Client: The target is a TetR family transcriptional regulator.
Target sequence: MSGLRERKKAKTRAAIQEHALRLFRDQGYAETTVQEIAAAAEVSPATFFRYFPTKEDTIVFDRLDPLMIELFRGQPAGLHPTEALRAAIRQSLDVLSEDEWALESQRQRLVMSVPELRARMLDQLYSGIDLLAELAAERTGRSADDFAVRAWAGAVVGVVMATYQFLALDAPLAEYLKTMDQAFDELAKLSLEPHAT
Starting nanobody sequence: QVQLVESGGGLVQPGGSLRLSCAASGFTFRDYWFNWYRQVPGQGLEWVTSISDYGGTEYADSVKGRFTVSRDNPKSTVSLQMNSLKPEDTGVYYCMANRYHLPYEEHWGQGTQVTVSS

Structure prediction before any mutation:
């Protein structure tokens, strides 16, 4: 119904986030105000708060979620949810240039270095269990309330959290992807722990 | 269907206090963040305050120190305590909700009138 309106909202949201991260990087997180971000993005404060409730939420929000969701849904129907997710994550990150990856890496380190932002990121990951459960339910034909589906979703969040320790420096994207693959491989070993072979 | 119903408005003398409430239904309340906006006669819509799903807040400079926003997740309500009210606080106060995850939809209440007058 309002495709043009939705495209304008997406552009405005992205512009706010881009200017927020730039200002945080150039002058510091604590030193940057919402008023400065809004001015840089050429919006009023009233318009800013239609997109983000706080300054913190400009950098906690993950722009890649919509792309990752689309890519996950597009994976071959017979692919296990873990493998579909692994492929979607890789594909969503493959669209980044090295400069874009460096910026994303800086965002993640900033979030993890500020206690209130880290707490928000962890709560976002916790809330992500519902999203992952719905995506897996779609793929498998099971209910999103199915305990196996929810346990899988929780395990995925745990894998994501475990990889943060391997981001101590400015690692290249390839190293990040390798770390993620290793984490998912270790998870698969745990779920197959009978000594059958 | 998401519904937001504001209440608690009224007529108050300068220096007085009011407590606005926004009752929310039709969604998982903890997944949403909320704003208060106000429409001042003869002016555009003005942002007043925000509260995130995690309890972080922001305030317009004109209300900072006088207004306090809070949320009660078990009761699915957002409250706005307004102290030391001034004539320039007069307007229709609107509650707005949005969520962090798709679909991103704005939901607005119908508003409650606050009049600060001698």
Every verdict on binding here is a prediction, computed from modelled complexes of target and binder rather than measured.

Client: The first trial makes three substitutions in CDR2 at once: S50I, S52R and Y54D. Would they likely compromise the hold of the binder on the target?

Consultant: Yes, likely compromising it, and by a large predicted margin. Counting straight along the chain, S50 in the starting binder hydrogen-bonds to the backbone of the target's P53 and packs against that residue. S52 also rests on P53, while Y54 lies against the target's R120 and D123. With all three changed, the model no longer gives a placement that can be trusted, so there are no new contacts to compare. One likely factor is that isoleucine's side chain cannot hydrogen-bond as serine's does, but the three changes come together and none can be singled out. The starting design stays the reference.

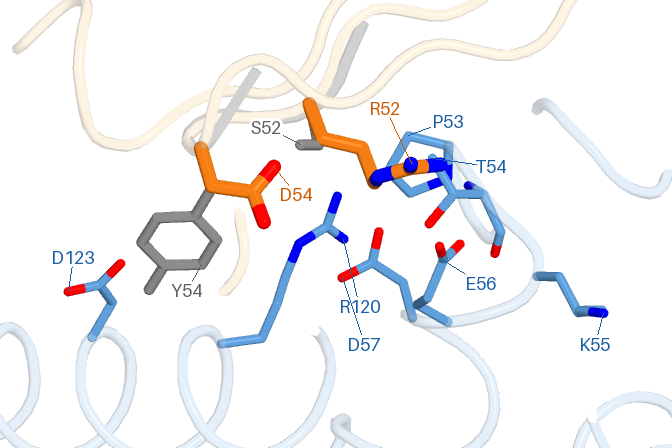
Close-up of S52R and Y54D, with the old side chains in gray, the new ones in orange and target residues P53, T54, K55, E56, D57, R120 and D123 in blue. Throughout, dashed lines are the polar contacts of just the one model drawn; the text follows the consensus of the predictions, so the two can differ.

Client: The next trial is P103Y, in CDR3. Is its effect on binding to the target increased, decreased or unchanged?

Consultant: Increased, by prediction. P103 has no lasting contact with the target, whereas Y103 packs against E6, on a target helix. Nearby, the binder's Y104 gains contact with the target's Y51. There are costs: W33 loses its contact with the target's F52, and Y100 loses P53. The probable benefit is size, since tyrosine's larger side chain reaches a surface that proline leaves untouched. P103Y is carried forward, and the design containing it becomes the reference.

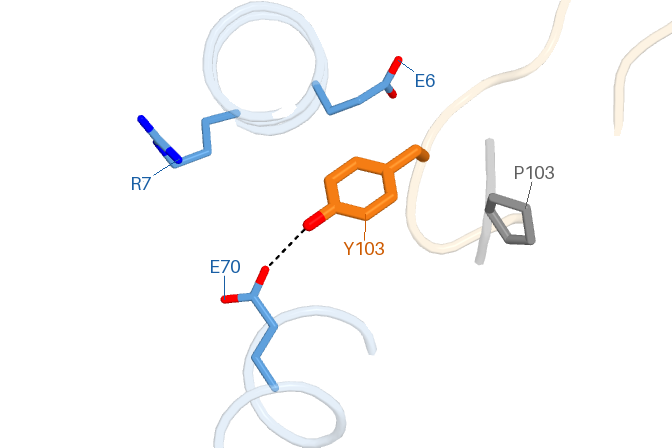
Close-up of P103Y beside the target's E6, R7 and E70.

Client: Now W33Y, in CDR1. Does the binder bind the target better with it?

Consultant: No, about the same, according to the prediction. In the reference, W33 packs on the target's Y51, P53 and F61. Y33 keeps P53 and F61 and adds hydrogen bonds to the backbone of R50 and Y51. Elsewhere, the binder's R30 forms a salt bridge with the target's D130, and Y103 reaches K9 and R13, but N98 loses its hydrogen bond to the backbone of R50 and Y104 lets go of Y51. Tyrosine is smaller than tryptophan but has a hydroxyl group, so the new hydrogen bonds may offset the reduced packing. The substitution is not carried forward.

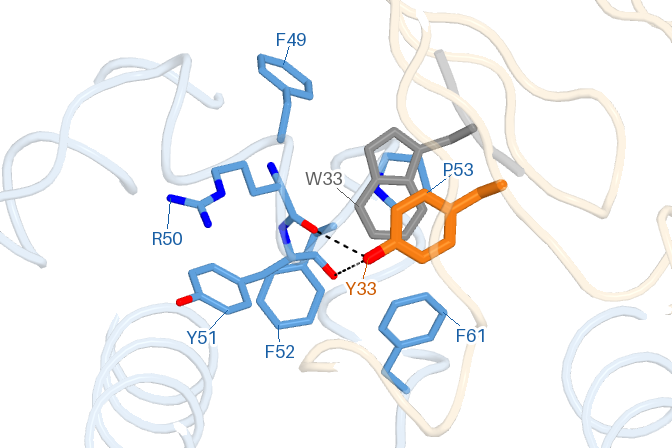
Close-up of W33Y among the target's F49, R50, Y51, F52, P53 and F61.

Client: Next is Y104D, in CDR3. Would it likely compromise the hold of the binder on the target?

Consultant: Unlikely; the predicted hold stays about the same. Y104 packs on the target's Y51 in the reference. D104 gives that up and makes only slight contact with E6 and K9. Meanwhile the binder's Y100 gains a hydrogen bond to the target's D57, and M96 no longer packs on R50. Aspartate's negative charge should suit K9 but not E6, which may be why little changes overall. The reference keeps Y104.

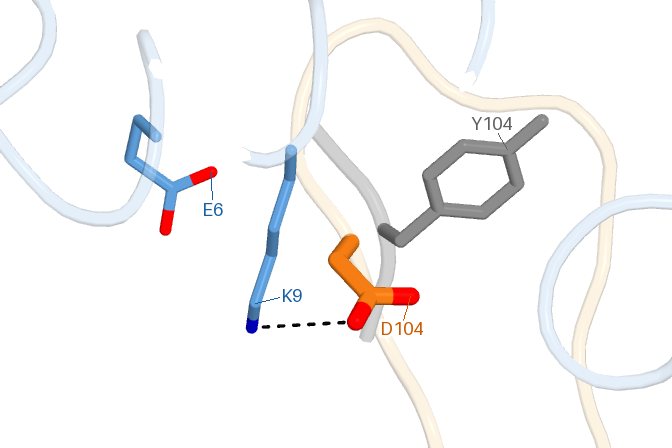
Close-up of Y104D near the target's E6 and K9, with the old binder laid onto the new pose.

Client: Back to CDR2, with S50G alone. How does the effect on binding classify: increased, decreased or unchanged?

Consultant: Decreased, in the prediction. S50 packs on P53, in a loop of the target, and G50 has no lasting contact at all. The binder's Y100 picks up packing on the target's R13, and Y104 gains a hydrogen bond to the backbone of R50, yet these do not appear to compensate. The simplest inference is that glycine has no side chain with which to replace serine's contact. S50 stays in the reference.

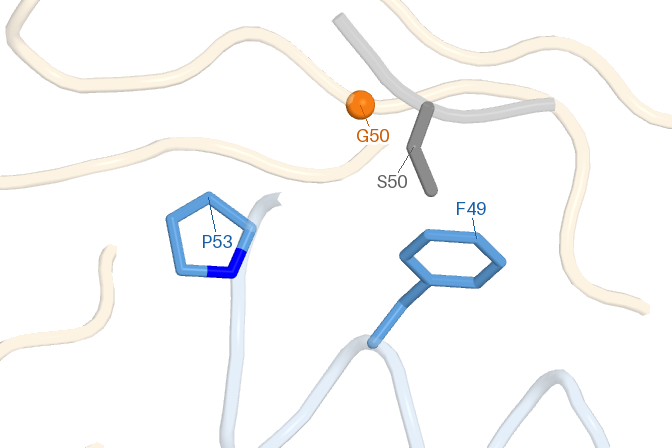
Close-up of S50G next to the target's F49 and P53.

Client: What about Y103T, at the CDR3 position that was proline at the start? Does the binder bind the target better with it?

Consultant: No, worse, as predicted. Both Y103 and T103 pack on the target's E6, so the contact at the site itself looks much alike. Around it, the binder's Y100 gains R13 but loses F61, H101 gains P66, and L102 gains L67. Those contacts do not account for the decline. Threonine's smaller side chain may simply cover less of the target. Y103 remains.

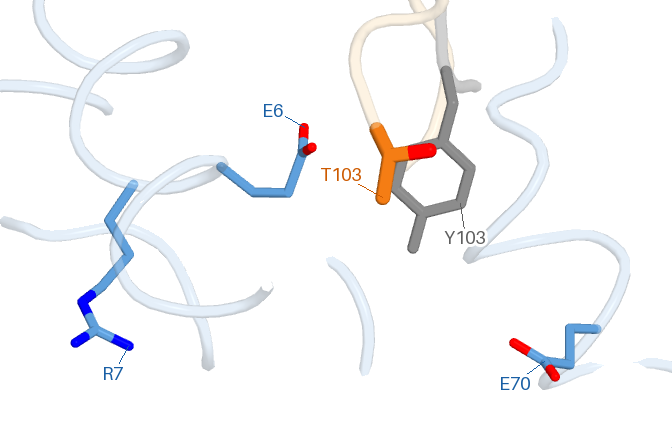
Close-up of Y103T beside the target's E6, R7 and E70.

Client: The next trial is D31L, in CDR1. Would it likely compromise the hold of the binder on the target?

Consultant: Unlikely; the predicted hold tightens. D31 makes no lasting contact in the reference, while L31 packs on D130 and L131, on a target helix. Close by, the binder's T28 gains a hydrogen bond to the target's E134, and R30 forms a salt bridge with D130, although it also sits near the like-charged R150. Leucine's nonpolar side chain probably suits L131 better than a charged one does. D31L is carried forward, so the reference now has P103Y and D31L.

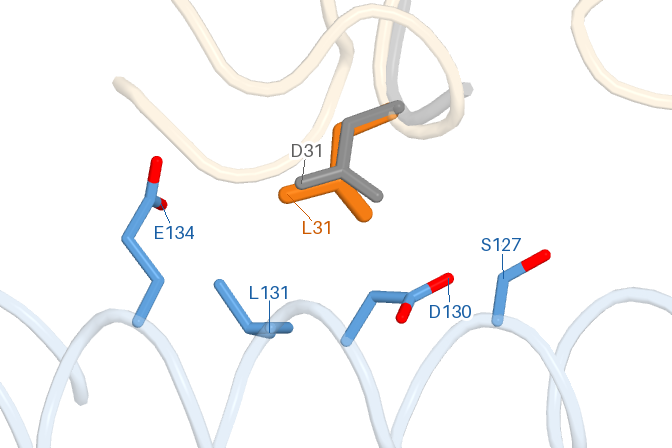
Close-up of D31L near the target's S127, D130, L131 and E134, with the old binder laid onto the new pose.

Client: Then H101Y, in CDR3. Is binding to the target increased, decreased or unchanged?

Consultant: Decreased, by prediction. H101 packs on the target's D65 and L131 and hydrogen-bonds to Q124. Y101 keeps L131 and gains I69, but loses D65 and the bond to Q124. Other binder residues lose ground too: Y37 its hydrogen bond to the backbone of R50, L102 its packing on I69, and Y103 its hydrogen bond to E70. The new contact with I69 may not be enough to repay these combined losses. H101 stays.

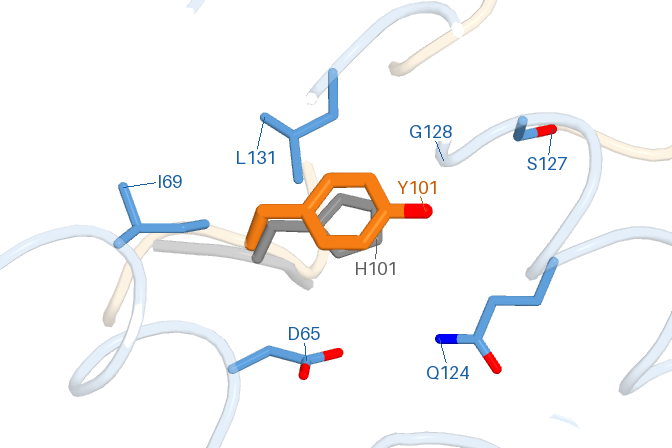
Close-up of H101Y among the target's D65, I69, Q124, S127, G128 and L131.

Client: W33Y comes up again, now on the reference with L31. Does the binder bind the target better with it?

Consultant: No, about the same, the prediction says. Here W33 packs on the target's F49, R50, Y51, F52 and P53. Y33 keeps only P53 from that packing, but hydrogen-bonds to the backbone of R50 and Y51. The binder's S50 gains a hydrogen bond to the backbone of F49, Y54 gains one to T54, and Y100 packs on V60. In exchange, Y37 loses its hydrogen bonds to the backbone of A46 and R50, and Y54 loses D123. Again, polar contacts may make up for lost aromatic surface. W33 is kept.

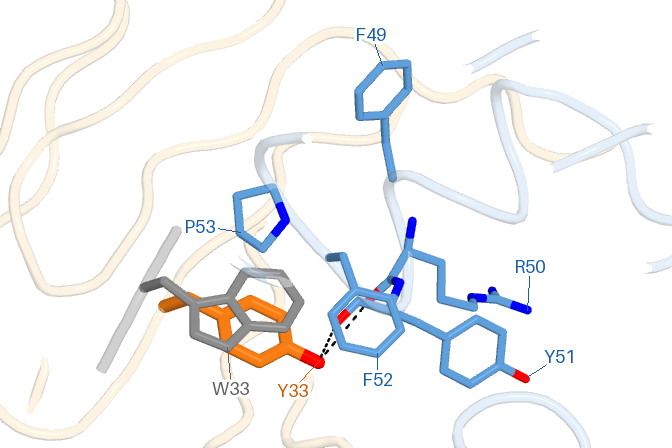
Close-up of W33Y with the target's F49, R50, Y51, F52 and P53.

Client: Y104D also returns on this reference. Would it likely compromise the hold of the binder on the target?

Consultant: Unlikely; the hold is again predicted to stay about the same. Y104 packs on the target's K9 and Y51, while D104 sits near E6, which carries the same negative charge. The binder's Y103 gains packing on R13 and F61 but loses its hydrogen bond to E70, and H101 loses its bond to Q124. The added contacts of Y103 may balance the less favorable surroundings of D104. The reference does not change.

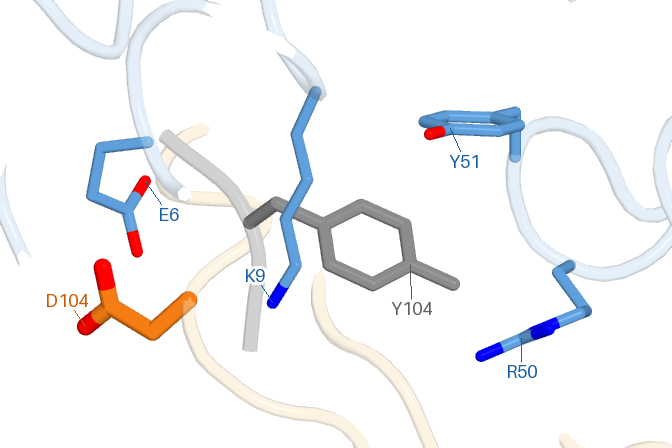
Close-up of Y104D near the target's E6, K9, R50 and Y51.

Client: Now N98H, in CDR3. Classify its effect on binding: increased, decreased or unchanged?

Consultant: Decreased, in the modelled comparison. N98 hydrogen-bonds to the backbone of the target's R50, and H98 keeps that bond while also packing on R50, so the site itself does not explain the drop. Elsewhere, the binder's Y100 moves from P53 and D57 to R120 and Q124, and Y37 loses its hydrogen bond to the backbone of R50. Histidine's larger side chain may disturb these neighbors, though that is uncertain. N98 stays.

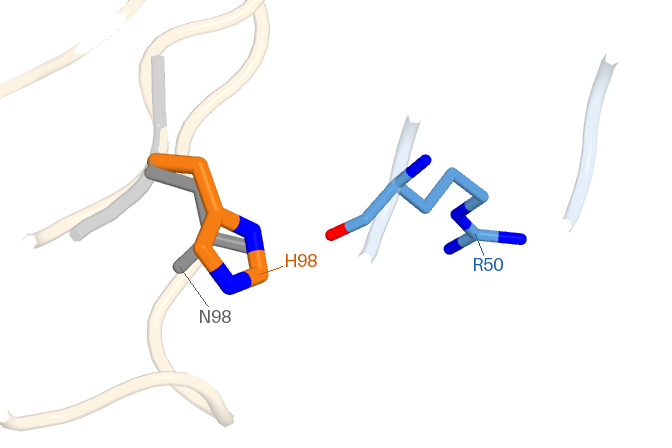
Close-up of N98H at the target's R50.

Client: E106W is next, also in CDR3. Does the binder bind the target better with it?

Consultant: No, worse, by prediction. E106 forms a salt bridge with the target's R50. W106 instead packs on K9, R50 and Y51, so it touches more residues without offering R50 an opposite charge. The binder's Y100 gains R120 and Q124, and Y103 gains R13, but hydrogen bonds are lost from Y37 to the backbone of R50, from H101 to Q124 and from Y103 to E70. Loss of the charge pairing is a likely contributor. E106 is retained.

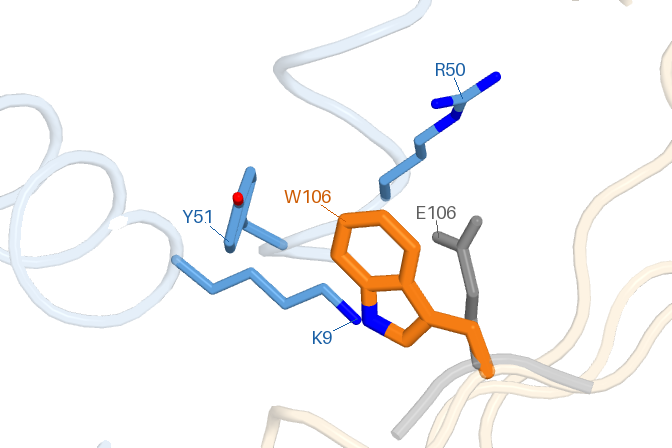
Close-up of E106W beside the target's K9, R50 and Y51.

Client: Position 33 again, this time W33M. Would it likely compromise the hold of the binder on the target?

Consultant: Yes, likely compromising it, with a large predicted loss. W33 packs along the target's F49, R50, Y51, F52 and P53. With M33 the model offers no placement firm enough to read contacts from. Methionine lacks the aromatic ring that tryptophan and tyrosine share, which may be what matters here. W33 stays in the reference.

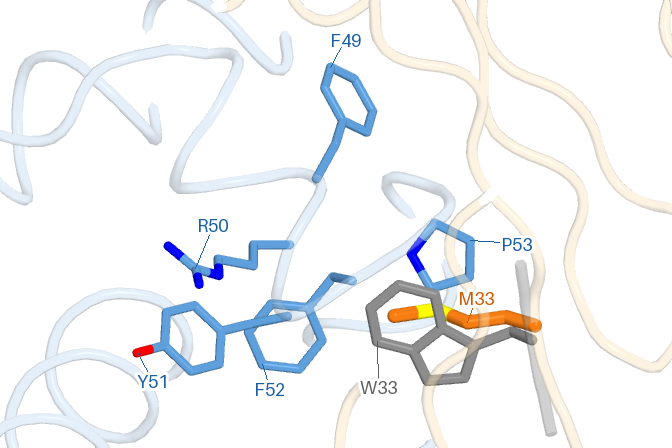
Close-up of W33M with the target's F49, R50, Y51, F52 and P53.

Client: And E58V, in CDR2? Is binding increased, decreased or unchanged?

Consultant: Decreased, and the predicted drop is large. Yet both E58 and V58 pack on the target's F49 and T54, and the only other change is that the binder's H101 loses its hydrogen bond to Q124. These contacts do not explain so large an effect. Valine does remove a charged, polar side chain, but whether that is the cause remains open. E58 is kept.

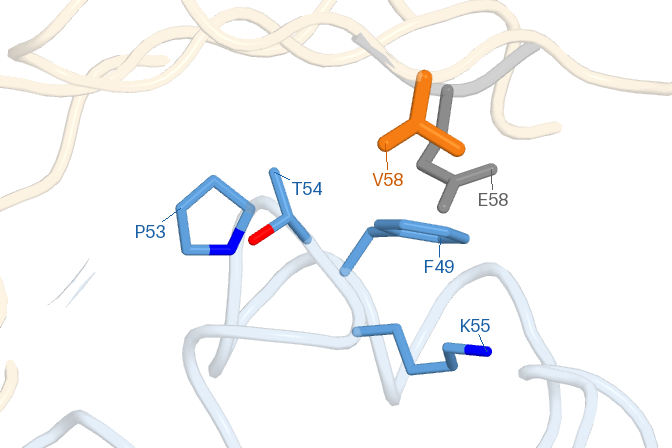
Close-up of E58V near the target's F49, P53, T54 and K55.

Client: This trial combines S52T in CDR2 with H101F and Y104D in CDR3. Does the binder bind the target better with all three?

Consultant: Yes, better, according to the prediction. T52 packs on P53 just as S52 does. F101 keeps the target's D65 and L131 and adds S127 and G128, though it gives up H101's hydrogen bond to Q124. D104 leaves K9 and Y51 for slight contact with E6 and R13. Elsewhere, the binder's D53 gains a hydrogen bond to S127, and Y100 gains R120 and Q124 while losing P53; Y103 loses its bond to E70. The broader packing of F101 may help, but no trial separates it from S52T. Y104D alone is neutral in both earlier trials. All three substitutions are carried forward.

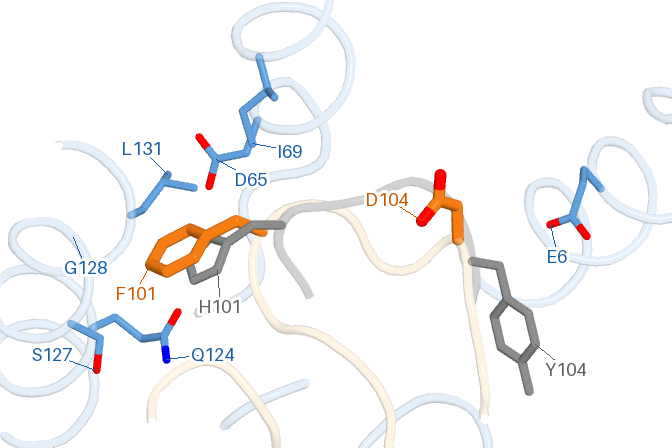
Close-up of H101F and Y104D with the target's E6, D65, I69, Q124, S127, G128 and L131.

Client: Which design is the overall best?

Consultant: This last one, carrying D31L, S52T, H101F, P103Y and Y104D. It is predicted to bind far better than the starting design.
Final nanobody sequence: QVQLVESGGGLVQPGGSLRLSCAASGFTFRLYWFNWYRQVPGQGLEWVTSITDYGGTEYADSVKGRFTVSRDNPKSTVSLQMNSLKPEDTGVYYCMANRYFLYDEEHWGQGTQVTVSS

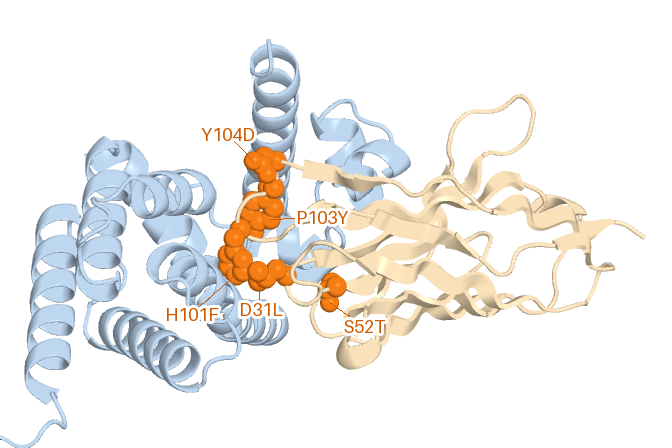
The whole final complex, with the target in pale blue, the binder in pale orange and the side chains that differ from the start as orange spheres.

Client: What does this target want from a binder?

Consultant: The predictions favor an aromatic residue at 33, against the target's stretch around R50 to P53: tryptophan and tyrosine rank alike, and methionine does badly. They favor serine at 50, beside P53. Glycine is worse there, and isoleucine appears only in a failed combination. At 106, an acid to pair with R50 is preferred over tryptophan.

Leucine suits 31, facing D130 and L131, and tyrosine suits 103, near E6, better than proline or threonine. Asparagine at 98 and glutamate at 58 are best kept, although the contacts do not show why their replacements fail.

Some lessons stay tentative. Phenylalanine at 101 and threonine at 52 arrive together in a better design, so neither has proven credit; tyrosine at 101 is worse than histidine. Position 104 tolerates tyrosine or aspartate. Arginine at 52 and aspartate at 54 are tried only within the failed combination, so they call for caution rather than a firm ban.

The broad advice is to keep the aromatic, polar and acidic contacts around R50 and P53, then fill idle positions at the edge with side chains that match their neighbors. More contacts alone are not a reliable guide, as E106W shows.